# Reading a Nanobody Interface: A Bacterial Regulator, One Swap at a Time

The surface this nanobody covers mixes greasy and charged side chains, drawn from strands, loops and helices. It belongs to a BlaI/MecI/CopY family transcriptional regulator from a Saprospirales bacterium. The structures and the outcomes below are all computed, not measured, so any claim about binding is a forecast.

Target sequence: MNQRLTSVEEEIMHHIWDMKECTVREIINKMGDPDTPHSTVSSVVRILEKKGFVDHKAYGRTHLYFPVIERDYYLLDYLENLEEDFFKGSTRELVSFLIREEKLSMDDLREIMNLINKSDEK

Starting nanobody: QVQLQESGGGLVQPGGSLRLSCAASGSIFSFLAMGWYRQTPGNQRELVATILGNDRIVYADSLKGRFTISRENAENTVYLQMNSLKPEDTAIYYCKYTPRGRFGQAEQYWGQGTQVTVSS

In silico complex, binder last:
């Protein structure tokens, strides 16, 4: 079973996360392609509900959708799977890879360490 | 495996109060959502109130102010305080629990339901 969101599902989830509560019409208004059919957005939102990403409450004759799975939880779960599949379940290995591939510099690391140390000093 | 224990339903007169509780058993400390839905014959279950994993609370707008959802720290238990009960609140009330689990494979658990009857 597909456990990752498709490109369209992710776009819609970002709008739902940003709005916190929304109707399908409000999602359509946020879509990159404003001509996206209502039925397409409705169908994807129902898929997201079936997958447990969103739930709804009654709002007149329609539904207000809200996220059940938060953005940070989705991201963290995705990263954990990536670490498990490619980095032996090790965050250290992931960070080492980013350094070796020049995606995270030693200056970046120093800045991160400074931020961590300042947080701890409070 | 998660087991849900619901309690607090029953018969009450209009204007009365009831407090429902739902405890999730097992090694479950956190959740993505835990809350209450209700169902009348011939209708779909509707949201009453839910607490999300980030402590955000969502209420059905028509019930706002009369019903309050809360959680008990450290016990994986949610409560629904129902005040100023009306005959139209008569329904089977279901606890729904969505644990933190494997992404995309987390199952939603429903309690067996508790009857709330508001009648003279």

Numbers simply count along each chain shown, so they can differ from standard antibody schemes.

On the target, strand residues D55, K57 and F66 sit near the loop residues V68, I69 and E70. Helix residues Y73, D77 and E80 form another part of the site, and K20 and E21 sit in a separate loop. On the binder, CDR2 supplies T50, L52, N54, R56 and V58, with L32 in CDR1 and K96 in CDR3. The framework helps too: Y37 hydrogen-bonds to target D55, L47 packs against K57 and F66, and D61 forms a salt bridge with K57.

Each round applies its swaps to the best design so far, called the reference. Try to answer each question before reading on.

## The strand edge and the CDR3 tip

Round 1. Binder V58, in CDR2, packs against target K57 and F66. Q105, in CDR3, only grazes target Q3. What do V58->I and Q105->R do together?

Prediction: the pair is harmless but brings no real gain, so the reference stays as it is. I58 keeps both of V58's partners, R105 grazes N2, and L32 loses its packing on I69. Isoleucine is probably tolerated because it is also greasy and only slightly larger than valine.

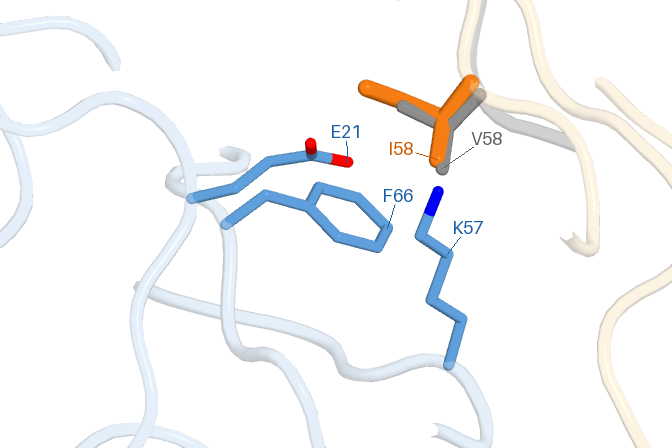
Close-up of V58->I near target residues E21, K57 and F66, with the old side chain gray, the new one orange and the target blue. Here and below, any dashes link polar atoms that lie close in one sampled model; a bond that most other predictions lack is treated as absent in the text.

Round 2. At the CDR3 tip, R100 lightly touches target Y73, while F103 packs against Y74 and D77. How does the design fare with R100->L and F103->S?

Prediction: binding is about the same, and neither swap is carried forward. L100 has no steady partner and S103 only brushes M1 and D77, but L52 gains packing on V68. That gain may offset what the smaller serine gives up.

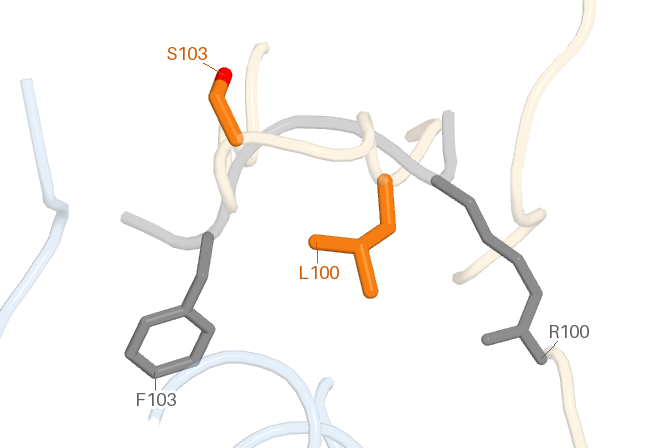
Close-up of R100->L and F103->S, with the old binder laid onto the new pose and no target residue close enough to be drawn.

## The E70 loop and the Y73 helix

Round 3. N54, in CDR2, hydrogen-bonds to target E70 and packs against it. V58 still rests on K57 and F66. Does the interface accept N54->F with V58->T?

Prediction: binding is far weaker, and the reference is unchanged. The model settles on no reliable arrangement, so new contacts cannot be read. One likely factor is that phenylalanine's side chain cannot hydrogen-bond to E70 as asparagine does, though the two swaps are not separated.

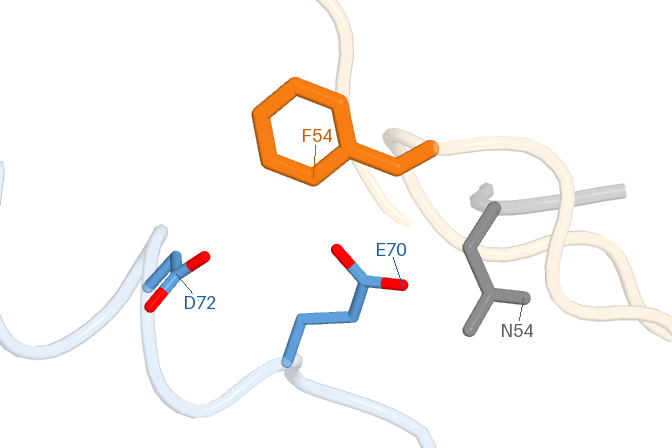
Close-up of N54->F near target residues E70 and D72.

Round 4. Three swaps arrive together: L32->V, R56->Y and G101->D. L32 packs on target I69 and Y73. R56 packs on K20, hydrogen-bonds to its backbone and forms a salt bridge with E21. G101 uses its own backbone to hydrogen-bond to Y73. What becomes of the set?

Prediction: the combination is harmful, and all three swaps are dropped. Again there is no trustworthy pose to inspect. Charge may contribute, since D101 brings a negative side chain toward a helix that already carries D77 and E80.

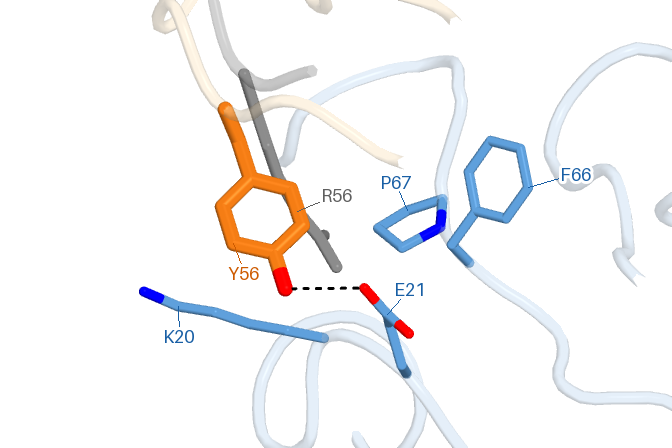
Close-up of R56->Y near target residues K20, E21, F66 and P67.

## CDR1 and the far side of CDR3

Round 5. L32 packs on I69 and Y73, while A106, in CDR3, has no steady target contact. What follows from L32->Y and A106->L?

Prediction: affinity rises, and both swaps join the reference. Y32 keeps L32's partners, and L106 now packs against G52, F53 and I69. Some contacts disappear: L52 with F66, the G101 backbone hydrogen bond to Y73, and F103 with D77. The gain may come partly from the larger, greasy leucine reaching a surface that alanine leaves uncovered.

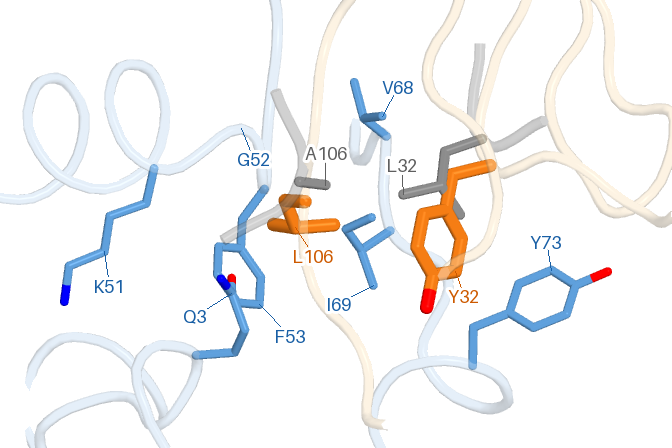
Close-up of L32->Y and A106->L near target residues Q3, K51, G52, F53, V68, I69 and Y73.

Round 6. L52 now makes only light contact with F66, P67, V68 and E70, while L106 packs on G52, F53 and I69. Can the design take L52->G and L106->R?

Prediction: this pair is computed to be strongly unfavorable, and the reference keeps both leucines. No dependable pose emerges. A plausible reason is that glycine offers no side chain to pack and arginine puts a charge where a greasy group met F53 and I69.

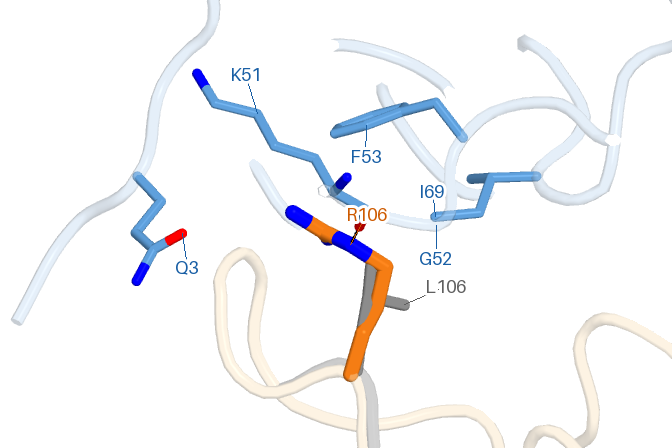
Close-up of L106->R near target residues Q3, K51, G52, F53 and I69.

Round 7. Y32 packs on I69 and Y73, and R100 now packs on Y73 as well. How do Y32->N and R100->W change matters?

Prediction: binding is weaker, so neither swap is kept. N32 holds I69 but loses Y73. W100 packs on Y73 and D77, and R102 gains a salt bridge with E80, yet these additions do not rescue the design. Asparagine is smaller and lacks an aromatic ring, which probably makes it a poorer partner for Y73.

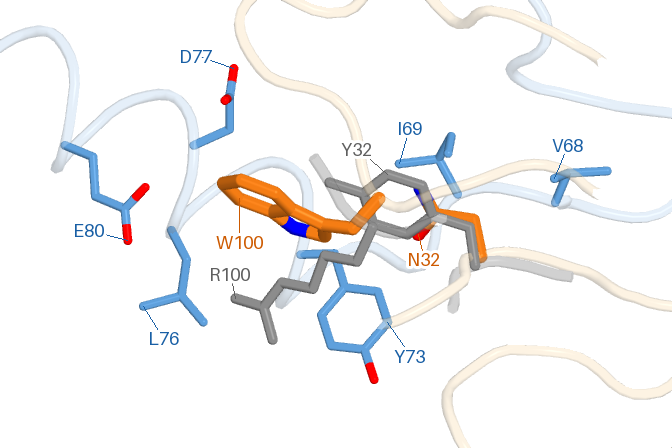
Close-up of Y32->N and R100->W near target residues V68, I69, Y73, L76, D77 and E80.

## The CDR3 loop and its CDR2 neighbors

Round 8. V58->I returns, now with P99->V and G101->L. V58 packs on K57 and F66, while P99 and G101 have no steady target contact. Where does this lead?

Prediction: the trio is helpful, and all three swaps are carried forward. I58 keeps its partners, while V99 and L101 still touch nothing steadily. Elsewhere, L52 packs on F66, T98 packs on V68, and the Q108 side chain hydrogen-bonds to the backbone of K50. The K96 salt bridge with D55 and R100's packing on Y73 are lost. Replacing proline and glycine may change how the loop holds itself, but the contacts do not prove it.

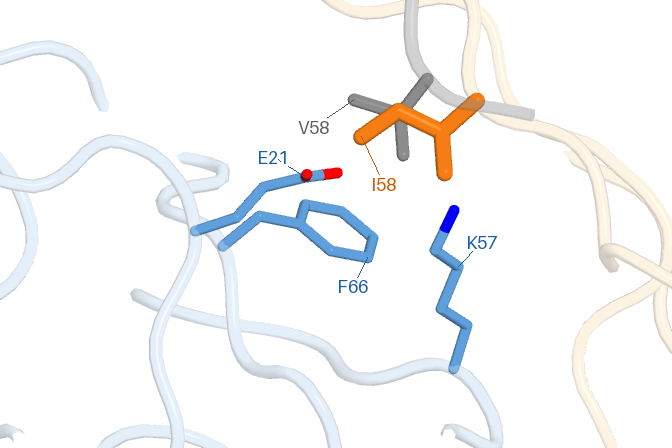
Close-up of V58->I near target residues E21, K57 and F66.

Round 9. R56 hydrogen-bonds to the K20 backbone and pairs with E21, R100 forms a salt bridge with E80, and G104 grazes Q3 and D77. What is the cost, if any, of R56->T, R100->G and G104->S?

Prediction: almost none. The set is harmless without being better, and the reference stands. T56 and G100 have no steady contacts, while S104 gains a backbone-to-backbone hydrogen bond with N2. Perhaps the lost salt bridges were worth little overall, since charged groups give up water to pair.

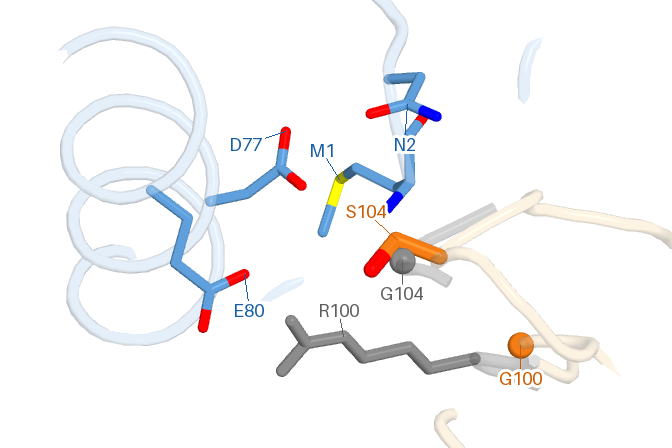
Close-up of R100->G and G104->S near target residues M1, N2, D77 and E80.

Round 10. F31 in CDR1, G53 in CDR2 and F103 in CDR3 all lack steady target contacts. Do F31->I, G53->S and F103->S matter?

Prediction: they are computed to be favorable as a set, and all three enter the reference. Yet I31 and S103 still have no steady partner, and S53 only brushes E70 and Y73. Contacts this slight do not explain the gain.

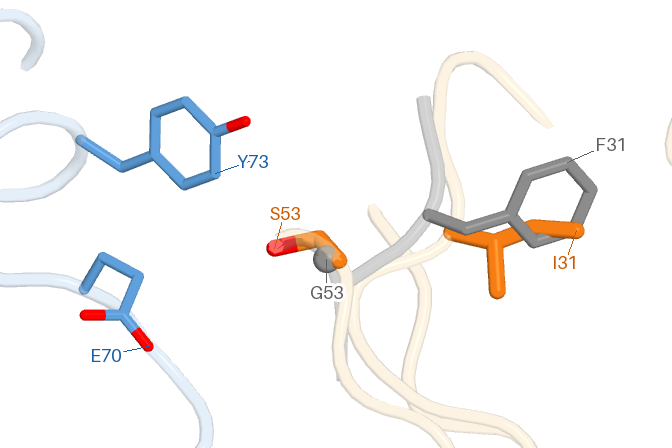
Close-up of F31->I and G53->S near target residues E70 and Y73.

## The greasy center around F66, V68 and I69

Round 11. Y32 packs on I69 and Y73, L52 on F66 and V68, and I58 on K57 and F66. What happens with Y32->D, L52->F and I58->L?

Prediction: affinity falls sharply, and the reference is kept. D32 retains only I69, F52 keeps both of L52's partners, and L58 retains only F66. R56 leaves K20 and E21 for the P67 backbone and E70. A likely contributor is D32, which puts a charge beside greasy I69 and has no ring for Y73.

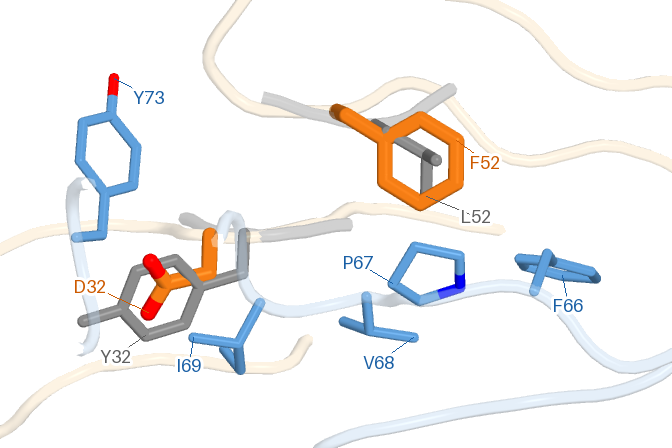
Close-up of Y32->D and L52->F near target residues F66, P67, V68, I69 and Y73.

Round 12. Y32 has the same partners as before, K96 forms a salt bridge with D55, and T98 packs on V68. How does the design respond to Y32->L, K96->E and T98->L?

Prediction: binding is much weaker, and none of the three is adopted. The pose is too uncertain to show new contacts. Charge offers a simple partial reason: E96 would set a negative group against the negative D55.

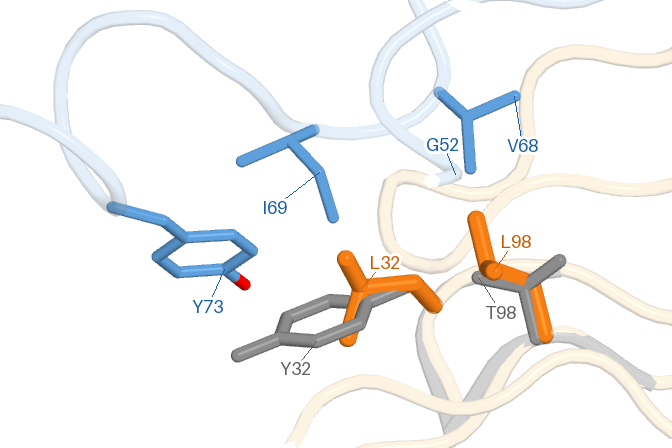
Close-up of Y32->L and T98->L near target residues G52, V68, I69 and Y73, with the variant laid onto the earlier design's pose.

Round 13. A33, in CDR1, grazes V68, L52 packs on F66 and V68, and S53 brushes E70 and Y73. What is the effect of A33->D, L52->F and S53->G?

Prediction: the trio is very harmful, so the reference does not move. D33 packs on V68 and F52 keeps L52's partners, but G53 touches nothing steadily. N54 loses E70 altogether, while R56 pairs with E70 and drops its bond to the K20 backbone. A charged aspartate against greasy V68 is probably a poor match.

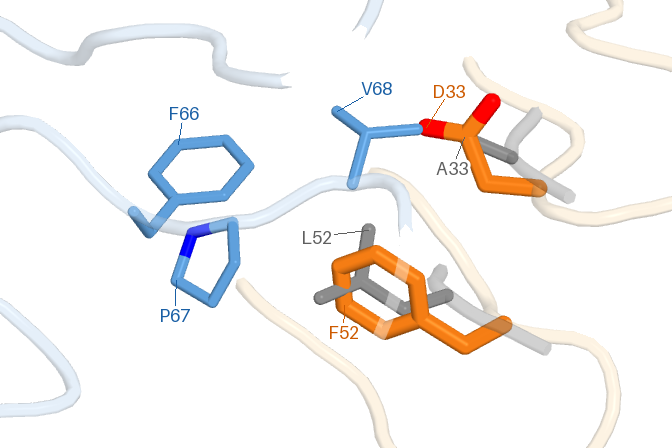
Close-up of A33->D and L52->F near target residues F66, P67 and V68.

## The K20 loop and the E49–F53 stretch

Round 14. S53 brushes E70 and Y73, and I58 packs on K57 and F66. The Q108 side chain hydrogen-bonds to the backbones of E49 and K50 and packs on G52. What do S53->M, I58->Q and Q108->S bring?

Prediction: weaker binding, with no swap retained. M53 packs on Y73, and Q58 hydrogen-bonds to E21 and K57 while still packing on F66. S108 has no steady contact, and R56 loses E21 and the K20 backbone, leaving its charge close to K20's like charge. Serine is probably too short to replace glutamine at 108.

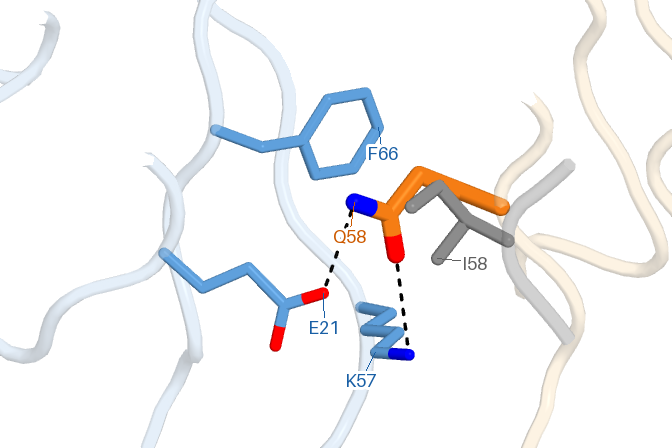
Close-up of I58->Q near target residues E21, K57 and F66.

Round 15. R56 engages K20 and E21, the Y59 backbone hydrogen-bonds to K57, and L106 packs on G52, F53 and I69. Does the design withstand R56->W, Y59->F and L106->P?

Prediction: the set is computed to be highly unfavorable, and the reference remains. W56 only packs on K20, F59 grazes K57 without the backbone bond, and P106 loses G52. L52 also loses V68. Proline is smaller than leucine, which may account for the thinner packing at 106.

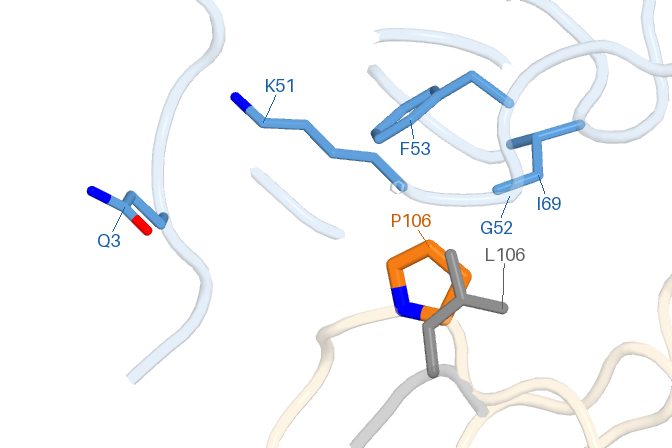
Close-up of L106->P near target residues Q3, K51, G52, F53 and I69.

Round 16. N54 hydrogen-bonds to E70, R100 lightly touches M1, D77 and E80, and Q108 holds the E49 and K50 backbones and G52. What about N54->K, R100->I and Q108->R?

Prediction: affinity drops steeply, and the reference is unchanged. K54 trades E70 for a salt bridge with D72, and I100 has no steady contact. R108 keeps the backbone bonds and packs on K50 and G52. Its positive charge beside K50 may be part of the problem.

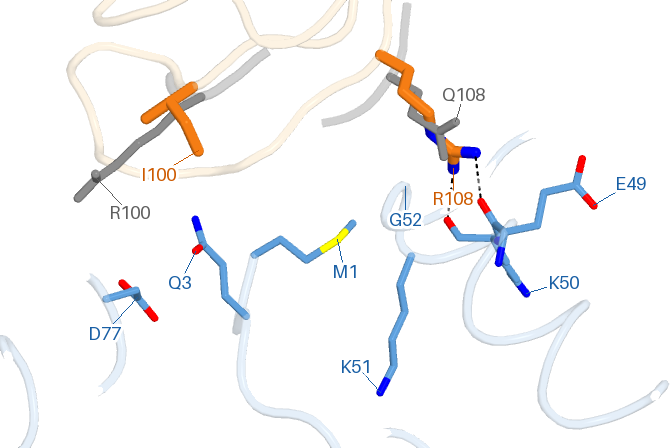
Close-up of R100->I and Q108->R near target residues M1, Q3, E49, K50, K51, G52 and D77.

## The finished interface

The best design is the reference set in Round 10. It carries F31->I, L32->Y, G53->S, V58->I, P99->V, G101->L, F103->S and A106->L. Its predicted binding is far stronger than the starting design's, though the modelled interface earns only moderate confidence.

Final design: QVQLQESGGGLVQPGGSLRLSCAASGSIFSIYAMGWYRQTPGNQRELVATILSNDRIIYADSLKGRFTISRENAENTVYLQMNSLKPEDTAIYYCKYTVRLRSGQLEQYWGQGTQVTVSS

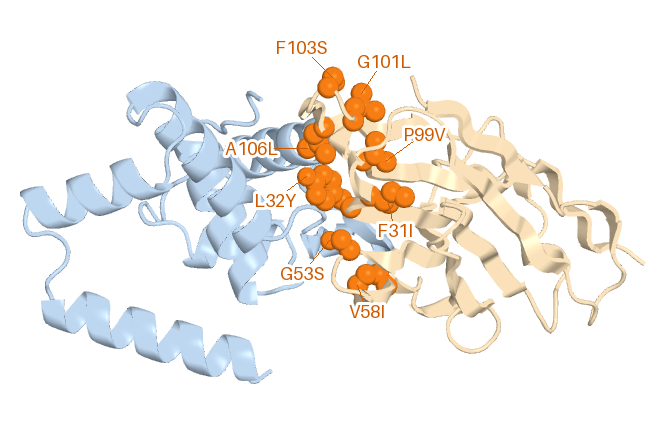
The whole final complex, with the target pale blue, the binder pale orange and the side chains that differ from the start shown as orange spheres.

## What this target wants from a binder

The predictions favor greasy side chains over the target's greasy center. Position 106 suits leucine, which packs on G52, F53 and I69; arginine and proline there both appear in sets that fall badly. Position 58 suits valine or isoleucine against K57 and F66, while threonine, leucine and glutamine all arrive in losing sets. Leucine at 52 is the safe choice: phenylalanine keeps its contacts, but both sets containing it fail.

At 32, tyrosine is favored for I69 and Y73. Its gain came together with L106, and valine, asparagine, aspartate and leucine all appear in weaker combinations.

Polar and charged positions need a matching partner. Asparagine at 54 suits E70, glutamine at 108 suits the E49 and K50 backbones, and lysine at 96 suits D55. R56 makes visible contacts with K20 and E21, yet threonine was tolerated there, so its importance is uncertain. Position 100 also looks forgiving, since leucine and glycine both came in harmless sets.

What to avoid, on this evidence, is a negative charge at 32, 33 or 96, or a positive one at 106. Because swaps nearly always came in groups, these are leanings rather than rules, and the gains from swaps that touch almost nothing remain unexplained.